# Side-chain swaps in a nanobody against a Bacteroidota nucleotidyltransferase

The target is a putative nucleotidyltransferase from Bacteroidota, or possibly one domain of it. The binder, a nanobody, addresses a mostly helical surface with exposed aromatic side chains. Every structure and change in binding described here comes from computation rather than laboratory measurement.

Target sequence: MEIINIHTKTLERLCQKYSVKRMYVFGSVTTPLFTQESDLDFLIDFDDKLDFATYANNFFLLQEELSNLFHRKIDLITEKSLRNPYLIESINASKKMIYGSE

Starting nanobody: QVQLAESGGGLVQAGGSLRLSCAASGRTDSLLVEGWFRQAPGKERDFVAGINVGSGSTYYADSVKGRFTITRDNYKNTLYLQMDSLKPEDTAVYYCKGLYRDPYTGLLATVWGQGTLVTVSS

The two are predicted to dock like this:
Amino acid sequence: MEIINIHTKTLERLCQKYSVKRMYVFGSVTTPLFTQESDLDFLIDFDDKLDFATYANNFFLLQEELSNLFHRKIDLITEKSLRNPYLIESINASKKMIYGSE
Amino acid sequence: QVQLAESGGGLVQAGGSLRLSCAASGRTDSLLVEGWFRQAPGKERDFVAGINVGSGSTYYADSVKGRFTITRDNYKNTLYLQMDSLKPEDTAVYYCKGLYRDPYTGLLATVWGQGTLVTVSS
């Protein structure tokens, strides 16, 4: 979690820039097993007002900006794309909100 | 899965033009967005231009607006970047990036090409 906390202000700016309503981290970054070699897993929810084209473009651009910020592979998942109940359960068990509100 | 391959890079004098290509192969029917990024020596990879595959909407970085044109041939699954009025600061490795929906997981995923070098001499 330390790597996330260092970049709180930049993450705020990116979420505002790309119309992200909520952002979570999940997976290894929330555990002691996190290393310099670990991917970063983000779960996001975009503003409901975005049309599909803007949503897809914002996803496309945000992933690259996060990769540049953290210097590693970024796995970015939207709440709207989650369908697998086992994946949803696993994410919900470890996720920590880093931007936005319920 | 989707694979991307760039071509068309080279050496050109300032004020000149180049056209880059990015051929997509594999499950190209799942592509949603494609775009060009560039990385100059010692710098981070920056967005250049993008296109939404479905709508045809285009997006440009301010530094290239009016000089670069992104287009896509949907029959050939090939993305193009026409670069005109080139400047030495356009010197970089240019990468093609695609956003697609993985049909097996349903999740959005991205893929990069290997890059093509553009050198603009003064």
């Amino acid at each position: 979690m330390e790597i996330i906390n260092i970049h709180t202000k930049t993450l705020e700016r990116l979420c505002q820039k790309y119309s992200v309503k909520r952002m979570y981290v999940f997976g290894s970054v929330t555990t002691p097993l996190f290393t310099q070699e670990s991917d970063l897993d983000f779960l996001i929810d975009f503003d409901d007002k975005l049309d599909f084209a803007t949503y897809a473009n914002n996803f496309f651009l945000l992933q690259e900006e996060l990769s540049n910020l953290f210097h590693r592979k970024i796995d970015l998942i939207t709440e709207k794309s989650l369908r697998n109940p086992y994946l949803i359960e696993s994410i919900n068990a470890s996720k920590k909100m880093i931007y936005g509100s319920e | 899965q989707v694979q991307l391959a760039e071509s068309g890079g080279g050496l050109v004098q300032a004020g000149g033009s180049l056209r880059l290509s990015c051929a997509a192969s594999g499950r190209t029917d799942s592509l949603l967005v494609e775009g060009w990024f560039r990385q100059a020596p010692g710098k981070e990879r920056d967005f250049v231009a993008g296109i939404n595959v479905g709508s045809g909407s285009t997006y440009y970085a301010d530094s290239v607006k009016g000089r670069f044109t992104i287009t896509r041939d949907n029959y050939k699954n090939t993305l193009y970047l026409q670069m005109d009025s080139l400047k030495p600061e356009d010197t970089a490795v240019y990468y093609c990036k695609g956003l697609y929906r993985d049909p097996y997981t349903g999740l959005l995923a991205t893929v990069w090409g290997q890059g093509t070098l553009v050198t603009v001499s003064s």

Residues are numbered sequentially along each chain, not by an antibody scheme. The nanobody's three CDR loops and part of its framework meet the target mainly between target residues F52 and N68. Each round alters the running best, initially the starting design, and swaps always refer to the binder.

## Round 1: Y59V+L99P

Binder Y59, in CDR2, hydrogen-bonds to target N57, while binder L99, in CDR3, rests against target A56, F59 and F60. The predicted outcome of Y59V+L99P is a large loss of binding.

No reliable complex emerges. Valine cannot make the tyrosine's hydrogen bond, and proline shortens a central hydrophobic side chain while constraining the loop. Either could contribute.

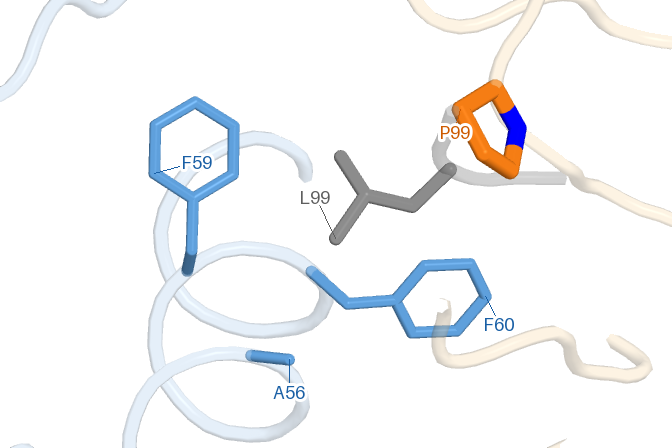
L99P, overlaid on the earlier pose beside target A56, F59 and F60, with the old side chain gray, the new one orange and the target blue. These views use one predicted model apiece and draw its polar contacts as dashes; only those that persist from model to model count as bonds in the text.

## Round 2: E34L+Y59T

Binder E34, in CDR1, grazes target F60, and binder Y59 bonds to target N57. Swap in E34L+Y59T and the design ends up a much stronger binder in the prediction. Both swaps carry forward.

Binder L34 still only grazes F60, T59 has no lasting contact, and binder T110 sits less snugly against target Q63. These contacts do not explain the gain, though removing a charge beside an aromatic ring may help.

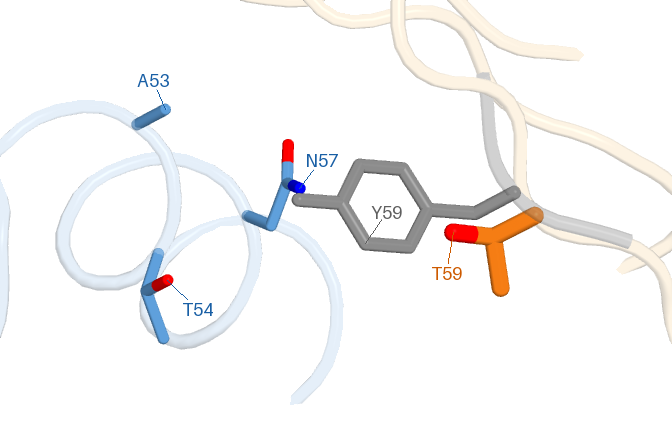
Y59T near target A53, T54 and N57.

## Round 3: S30T+T59Y+G98A

Binder S30 (CDR1) and T59 make no persistent contact, and binder G98 (CDR3) brushes target F60. S30T+T59Y+G98A appears inconsequential for predicted binding and is not retained.

The restored tyrosine lies against target N57 and L61, while binder T30 and A98 add no contacts. Since tyrosine returns at no apparent cost, E34L is the likelier source of the previous gain.

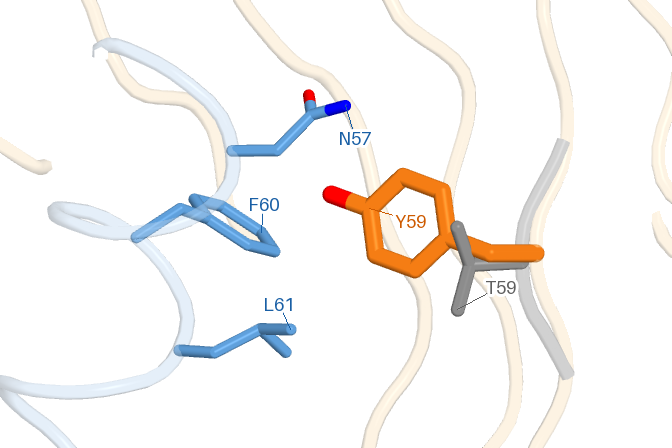
T59Y with target N57, F60 and L61.

## Round 4: L32G+V33I+S57V+R101A

In CDR1, L32 contacts target F52, and V33 contacts target A56 and F60. Binder S57 skims target N57, and binder R101 has no regular partner. With L32G+V33I+S57V+R101A in place, the modelled binder greatly underperforms the running best.

Its position on the target becomes uncertain. Glycine removes the side chain covering F52 and isoleucine may crowd its neighbours, but the four effects cannot be separated.

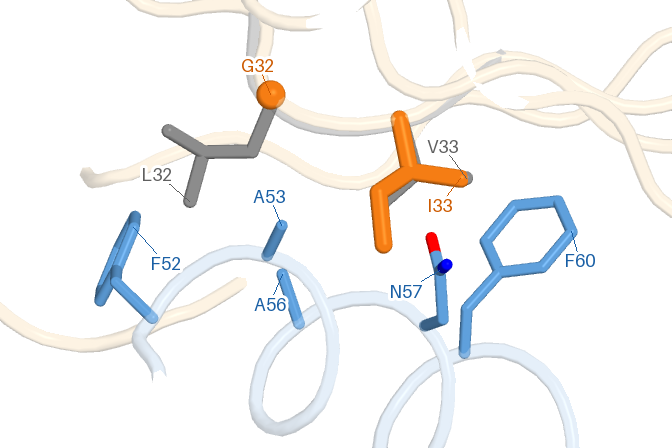
V33I and L32G, overlaid on the earlier pose near target F52, A56 and F60.

## Round 5: S55V+G106N+T110H

Binder S55 (CDR2) and G106 (CDR3) lightly touch target A53 and S81, respectively, and binder T110 hydrogen-bonds to target Q63. Where S55V+G106N+T110H is made, predicted affinity falls sharply.

The model settles on no dependable arrangement. Histidine may be too bulky to reproduce the threonine's bond, and replacing glycine may strain CDR3.

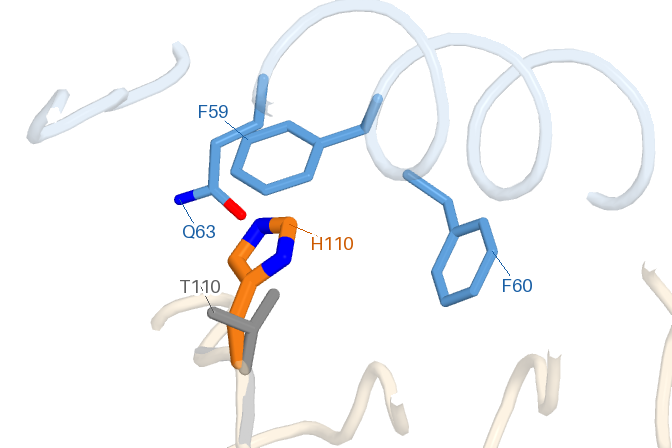
T110H, overlaid on the earlier pose near target F59, F60 and Q63.

## Round 6: L32E+V33A+L108Q

Binder L32 and V33 cover target F52, A56 and F60, while L108 in CDR3 leans on target Y55 and F59. Computed for L32E+V33A+L108Q: far weaker binding.

The new contacts cannot be assigned with confidence. Two leucines facing aromatic rings become charged or polar and the valine shrinks, probably eroding the hydrophobic centre of the interface.

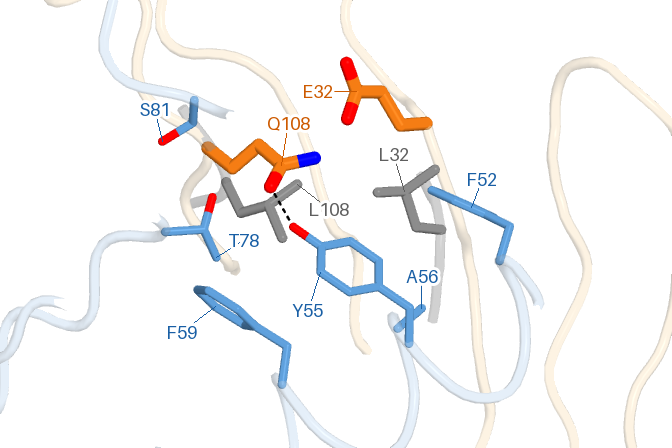
L108Q and L32E near target F52, Y55, A56 and F59.

## Round 7: L32S+V33A+L108A

The same binder residues, L32, V33 and L108, which line target F52, Y55, A56, F59 and F60, now all become small. The computed outcome of L32S+V33A+L108A is a large loss of binding.

Again no trustworthy complex forms. No charge is introduced this time, so lost hydrophobic bulk could account for both rounds, although their shared V33A may itself be responsible.

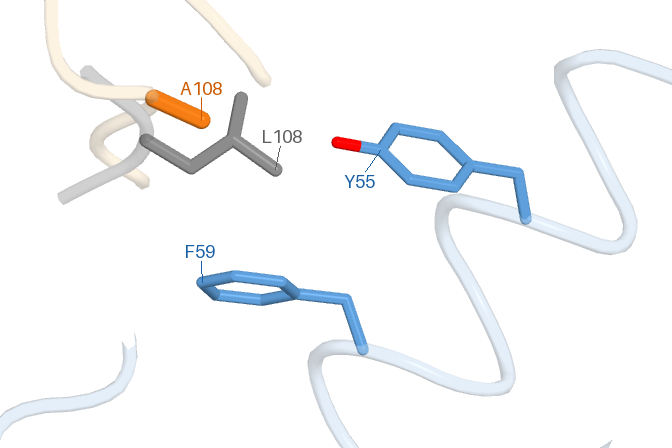
L108A beside target Y55 and F59.

## Round 8: V33F+G98L+G106S+L107Q

Binder V33 meets target A56 and F60, and binder G98 grazes F60. At target S81, binder L107 makes close contact and G106 a marginal one. Swap in V33F+G98L+G106S+L107Q and the design ends up a far weaker predicted binder.

The binding geometry is left unresolved. Two much larger side chains converge on target F60, so crowding is plausible, though the other swaps may also matter.

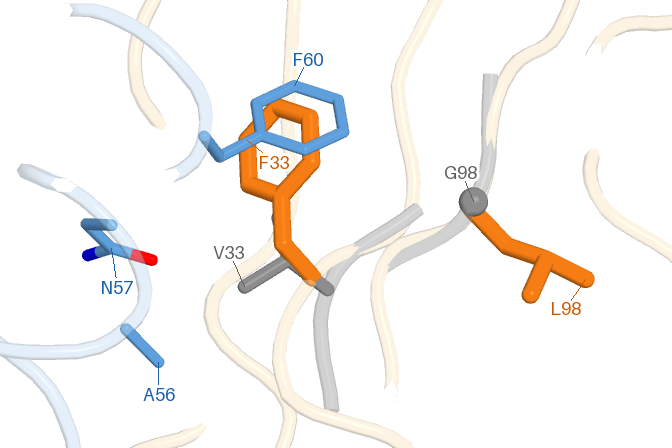
V33F and G98L, overlaid on the earlier pose near target A56, N57 and F60.

## Round 9: G35S+G98N

Binder G35 (CDR1) and G98 both sit at the edge of target F60. G35S+G98N appears strongly detrimental to modelled binding.

The nanobody finds no well-defined placement. These glycines probably leave room for the target's ring, and polar side chains would take up that space with little to hydrogen-bond to.

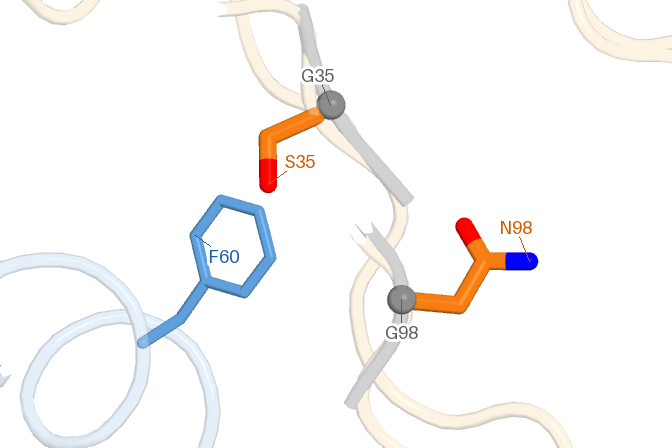
G35S and G98N, overlaid on the earlier pose around target F60.

## Round 10: S30T+S57G+T59Y+A109L

Binder S57 lightly touches target N57, while binder S30, T59 and A109 (CDR3) have no consistent contacts. With S30T+S57G+T59Y+A109L in place, the binder is predicted to outperform the running best. All four swaps carry forward.

Binder Y59 regains its hydrogen bond to target N57 and also lies against target L61. The other three make no lasting contact. The bond may help, but S30T and T59Y gave no gain in round 3, so S57G or A109L may act indirectly.

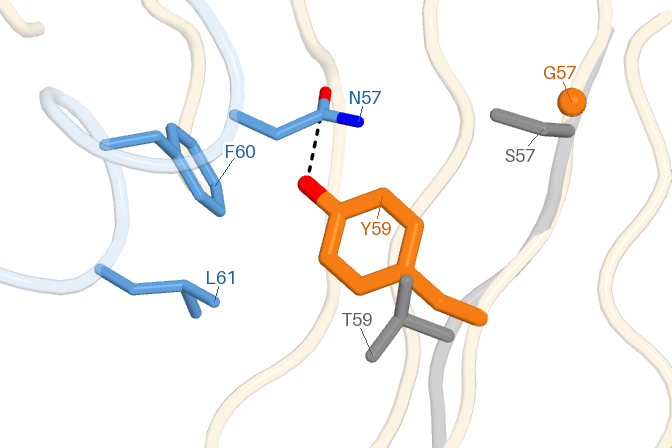
T59Y and S57G with target N57, F60 and L61.

## Round 11: L32M+S55D+G98A

Binder L32 sits against target F52, while binder S55 and G98 skim target A53 and F60, respectively. Where L32M+S55D+G98A is made, computed affinity climbs, and this variant becomes the running best.

Binder M32 keeps F52 and also reaches target A56, whereas D55 and A98 remain marginal contacts. The longer, flexible methionine may fill this hydrophobic patch better, although no variant tests it alone.

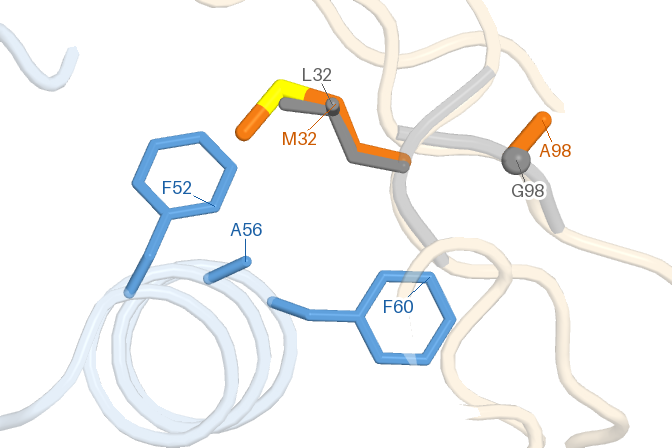
L32M and G98A with target F52, A56 and F60.

## Round 12: L34M+Y59D+A98T+L108I

Binder L34 and A98 border target F60, binder Y59 bonds to target N57, and binder L108 contacts target Y55 and F59. Computed for L34M+Y59D+A98T+L108I: much weaker binding.

Binder M34, T98 and I108 keep their predecessors' partners, but D59 loses N57 and only brushes target L61. Binder L99 also parts from target A56, and binder L107 from target S81. Since threonine was tolerated at position 59, the lost bond is unlikely to explain everything. The new charge, or branched side chains displacing CDR3, may contribute.

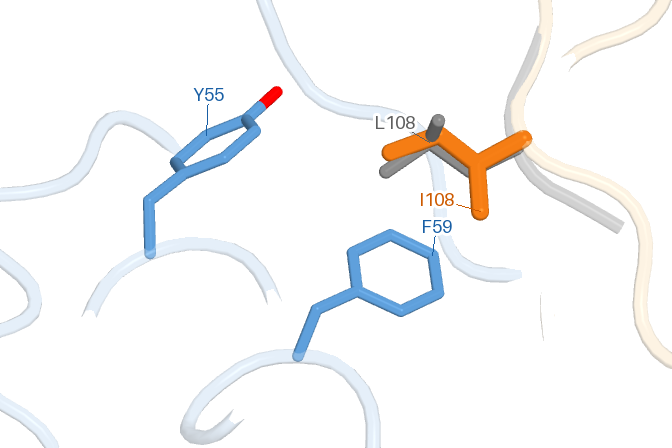
L108I beside target Y55 and F59.

## Round 13: M32D+V33G

Binder M32 and V33 together span target F52, A56 and F60. The expected outcome of M32D+V33G is a large loss of binding.

No credible docking remains. Aspartate puts a charge against a nonpolar patch and glycine probably leaves a gap, consistent with rounds 6 and 7.

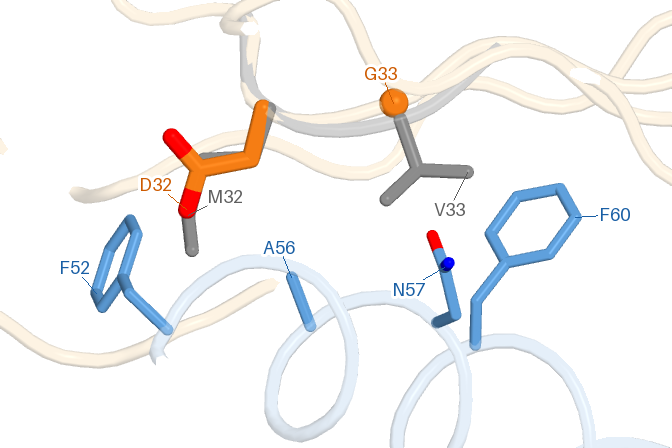
V33G and M32D, overlaid on the earlier pose near target F52, A56 and F60.

## Round 14: G35V+N52W+D55M+T110H

Binder N52, in CDR2, hydrogen-bonds to target N57 and the backbone of target A53, and binder T110 bonds to target Q63. Binder G35 and D55 graze target F60 and A53, respectively. Swap in G35V+N52W+D55M+T110H and the design ends up a much weaker binder in the model.

The complex is too uncertain to read. Every swap adds bulk, and tryptophan is unlikely to reproduce the asparagine's paired bonds.

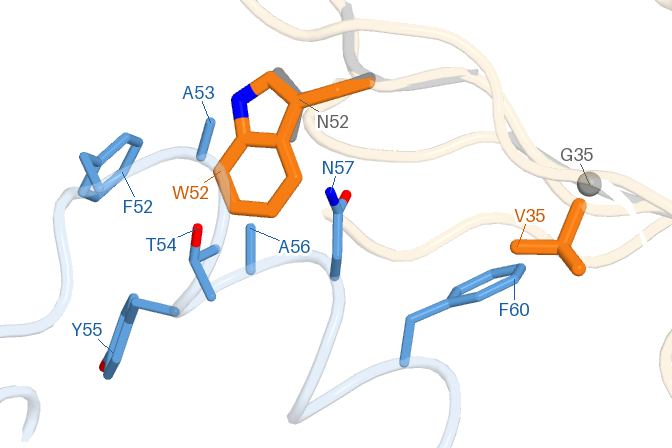
N52W and G35V, overlaid on the earlier pose near target A53, N57 and F60.

## Round 15: D29E+G57S

Neither binder D29 (CDR1) nor binder G57 is in regular contact with the target. D29E+G57S appears to leave predicted binding essentially unchanged, so the running best stands.

Binder E29 gains no partner, and S57 just reaches target N57. Both positions seem peripheral, which suggests that S57G contributed little in round 10.

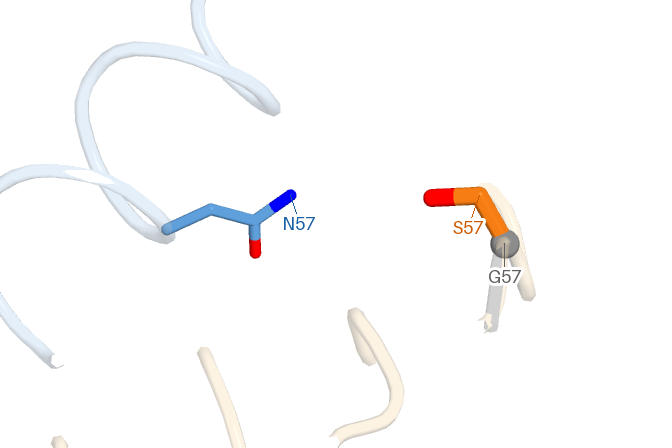
G57S near target N57.

## Round 16: D29E+L108F

Binder D29 has no stable partner, while binder L108 rests on target Y55 and F59. With D29E+L108F in place, the binder is computed to underperform the running best.

Binder F108 keeps both contacts and adds target F52, but binder M32 loses target A56. E29 remains unengaged and seemed harmless in round 15, so the likelier cause is the larger ring nudging M32 aside.

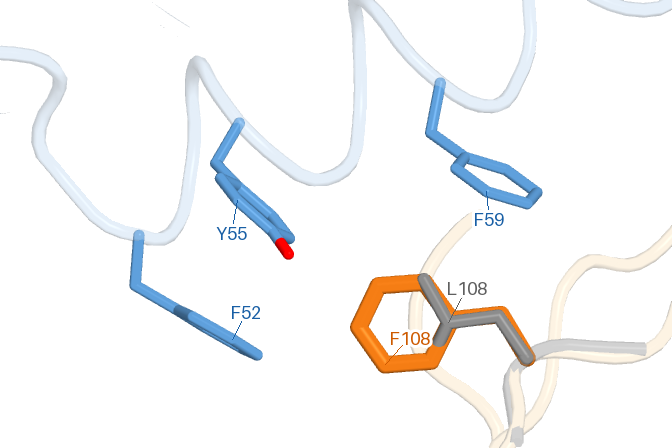
L108F with target F52, Y55 and F59.

## Round 17: L99A+T110D

Binder L99 nestles among target A56, F59 and F60, and binder T110 touches and hydrogen-bonds to target Q63. Where L99A+T110D is made, modelled affinity drops steeply.

The prediction yields no convincing complex. Alanine probably leaves a cavity at the centre, while aspartate brings a charge close to the aromatic patch.

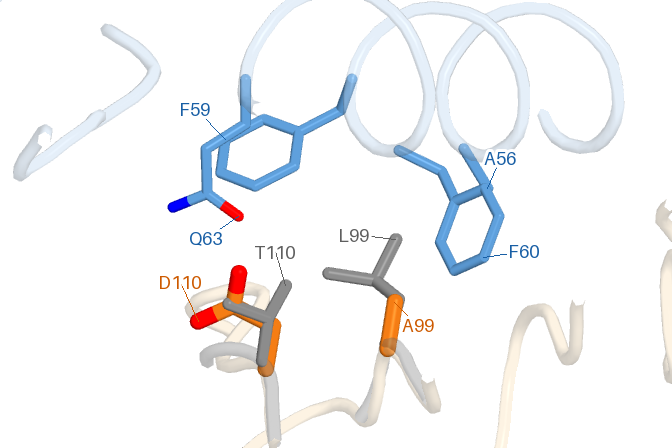
L99A and T110D, overlaid on the earlier pose near target A56, F59, F60 and Q63.

## Round 18: D55N+L99M

Binder D55 is in slight contact with target A53, and binder L99 engages target A56, F59 and F60. Computed for D55N+L99M: far weaker binding.

Binder N55 and M99 keep the same partners, yet binder M32 loses target A56 and binder L107 loses target S81. Leucine's branched shape may help seat the surrounding loops, though losing the aspartate's charge could also matter.

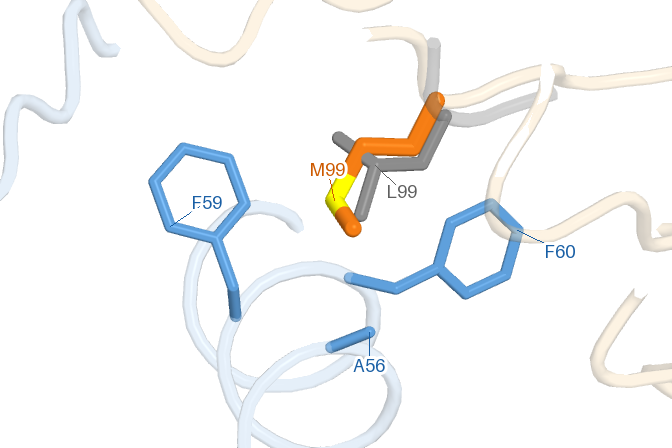
L99M with target A56, F59 and F60.

## Round 19: N52R+D55G+L108A+T110L

Binder N52 bonds to target A53 and N57, with binder D55 grazing A53. Binder L108 covers target Y55 and F59, and binder T110 bonds to target Q63. The predicted outcome of N52R+D55G+L108A+T110L is a large loss of binding.

No clear binding mode survives. The swaps probably disrupt two polar anchors and a hydrophobic contact at once, so none can be singled out.

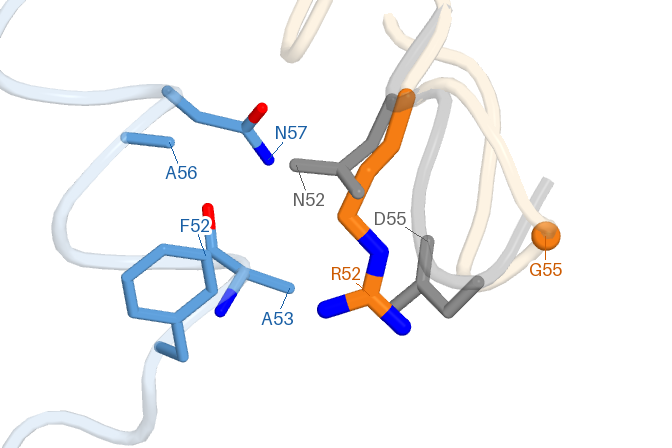
N52R and D55G, overlaid on the earlier pose near target F52, A53, A56 and N57.

## The best design

The round 11 variant is the best overall, with a confidently modelled interface and far stronger predicted binding than the start. Its net changes are S30T+L32M+E34L+S55D+S57G+G98A+A109L, with binder Y59 restored.

Final nanobody: QVQLAESGGGLVQAGGSLRLSCAASGRTDTLMVLGWFRQAPGKERDFVAGINVGDGGTYYADSVKGRFTITRDNYKNTLYLQMDSLKPEDTAVYYCKALYRDPYTGLLLTVWGQGTLVTVSS

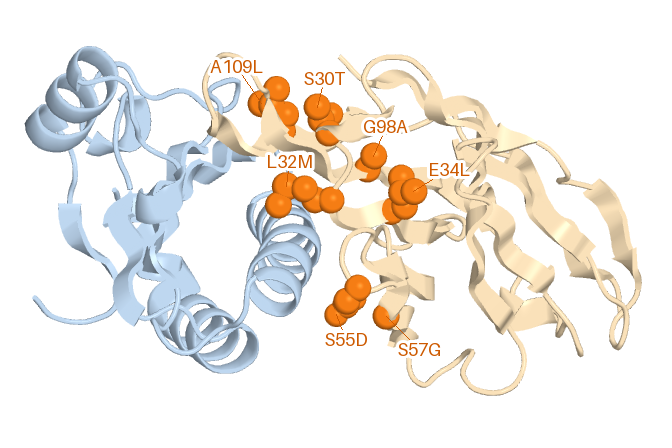
The final complex, with the target pale blue, the binder pale orange and side chains that differ from the start as orange spheres.

## What the target wants from a binder

Because every round combines swaps, preferences at single positions are inferences. The predictions favor closely fitted aliphatic side chains over target F52, Y55, A56, F59 and F60: methionine or leucine at binder position 32, valine at 33, and leucine at 99 and 108. Beside target F60, they favor leucine over glutamate at binder position 34, glycine at 35, and glycine or alanine at 98.

Around this core, the favored design keeps hydrogen bonds from binder N52 to target A53 and N57, and from binder T110 to target Q63. Binder Y59 also bonds to N57 but seems less essential. Binder K97 and framework residues F37, E44, R45, F47 and W112 hold the stretch from target F60 to N68, although none was varied.

The predictions argue against charged, polar or undersized side chains on the aromatic patch, extra bulk around target F60, and replacing binder N52 or T110. Even conservative swaps at binder positions 99 and 108 occur only in variants with weaker predicted binding, so fit appears to matter more than added contacts.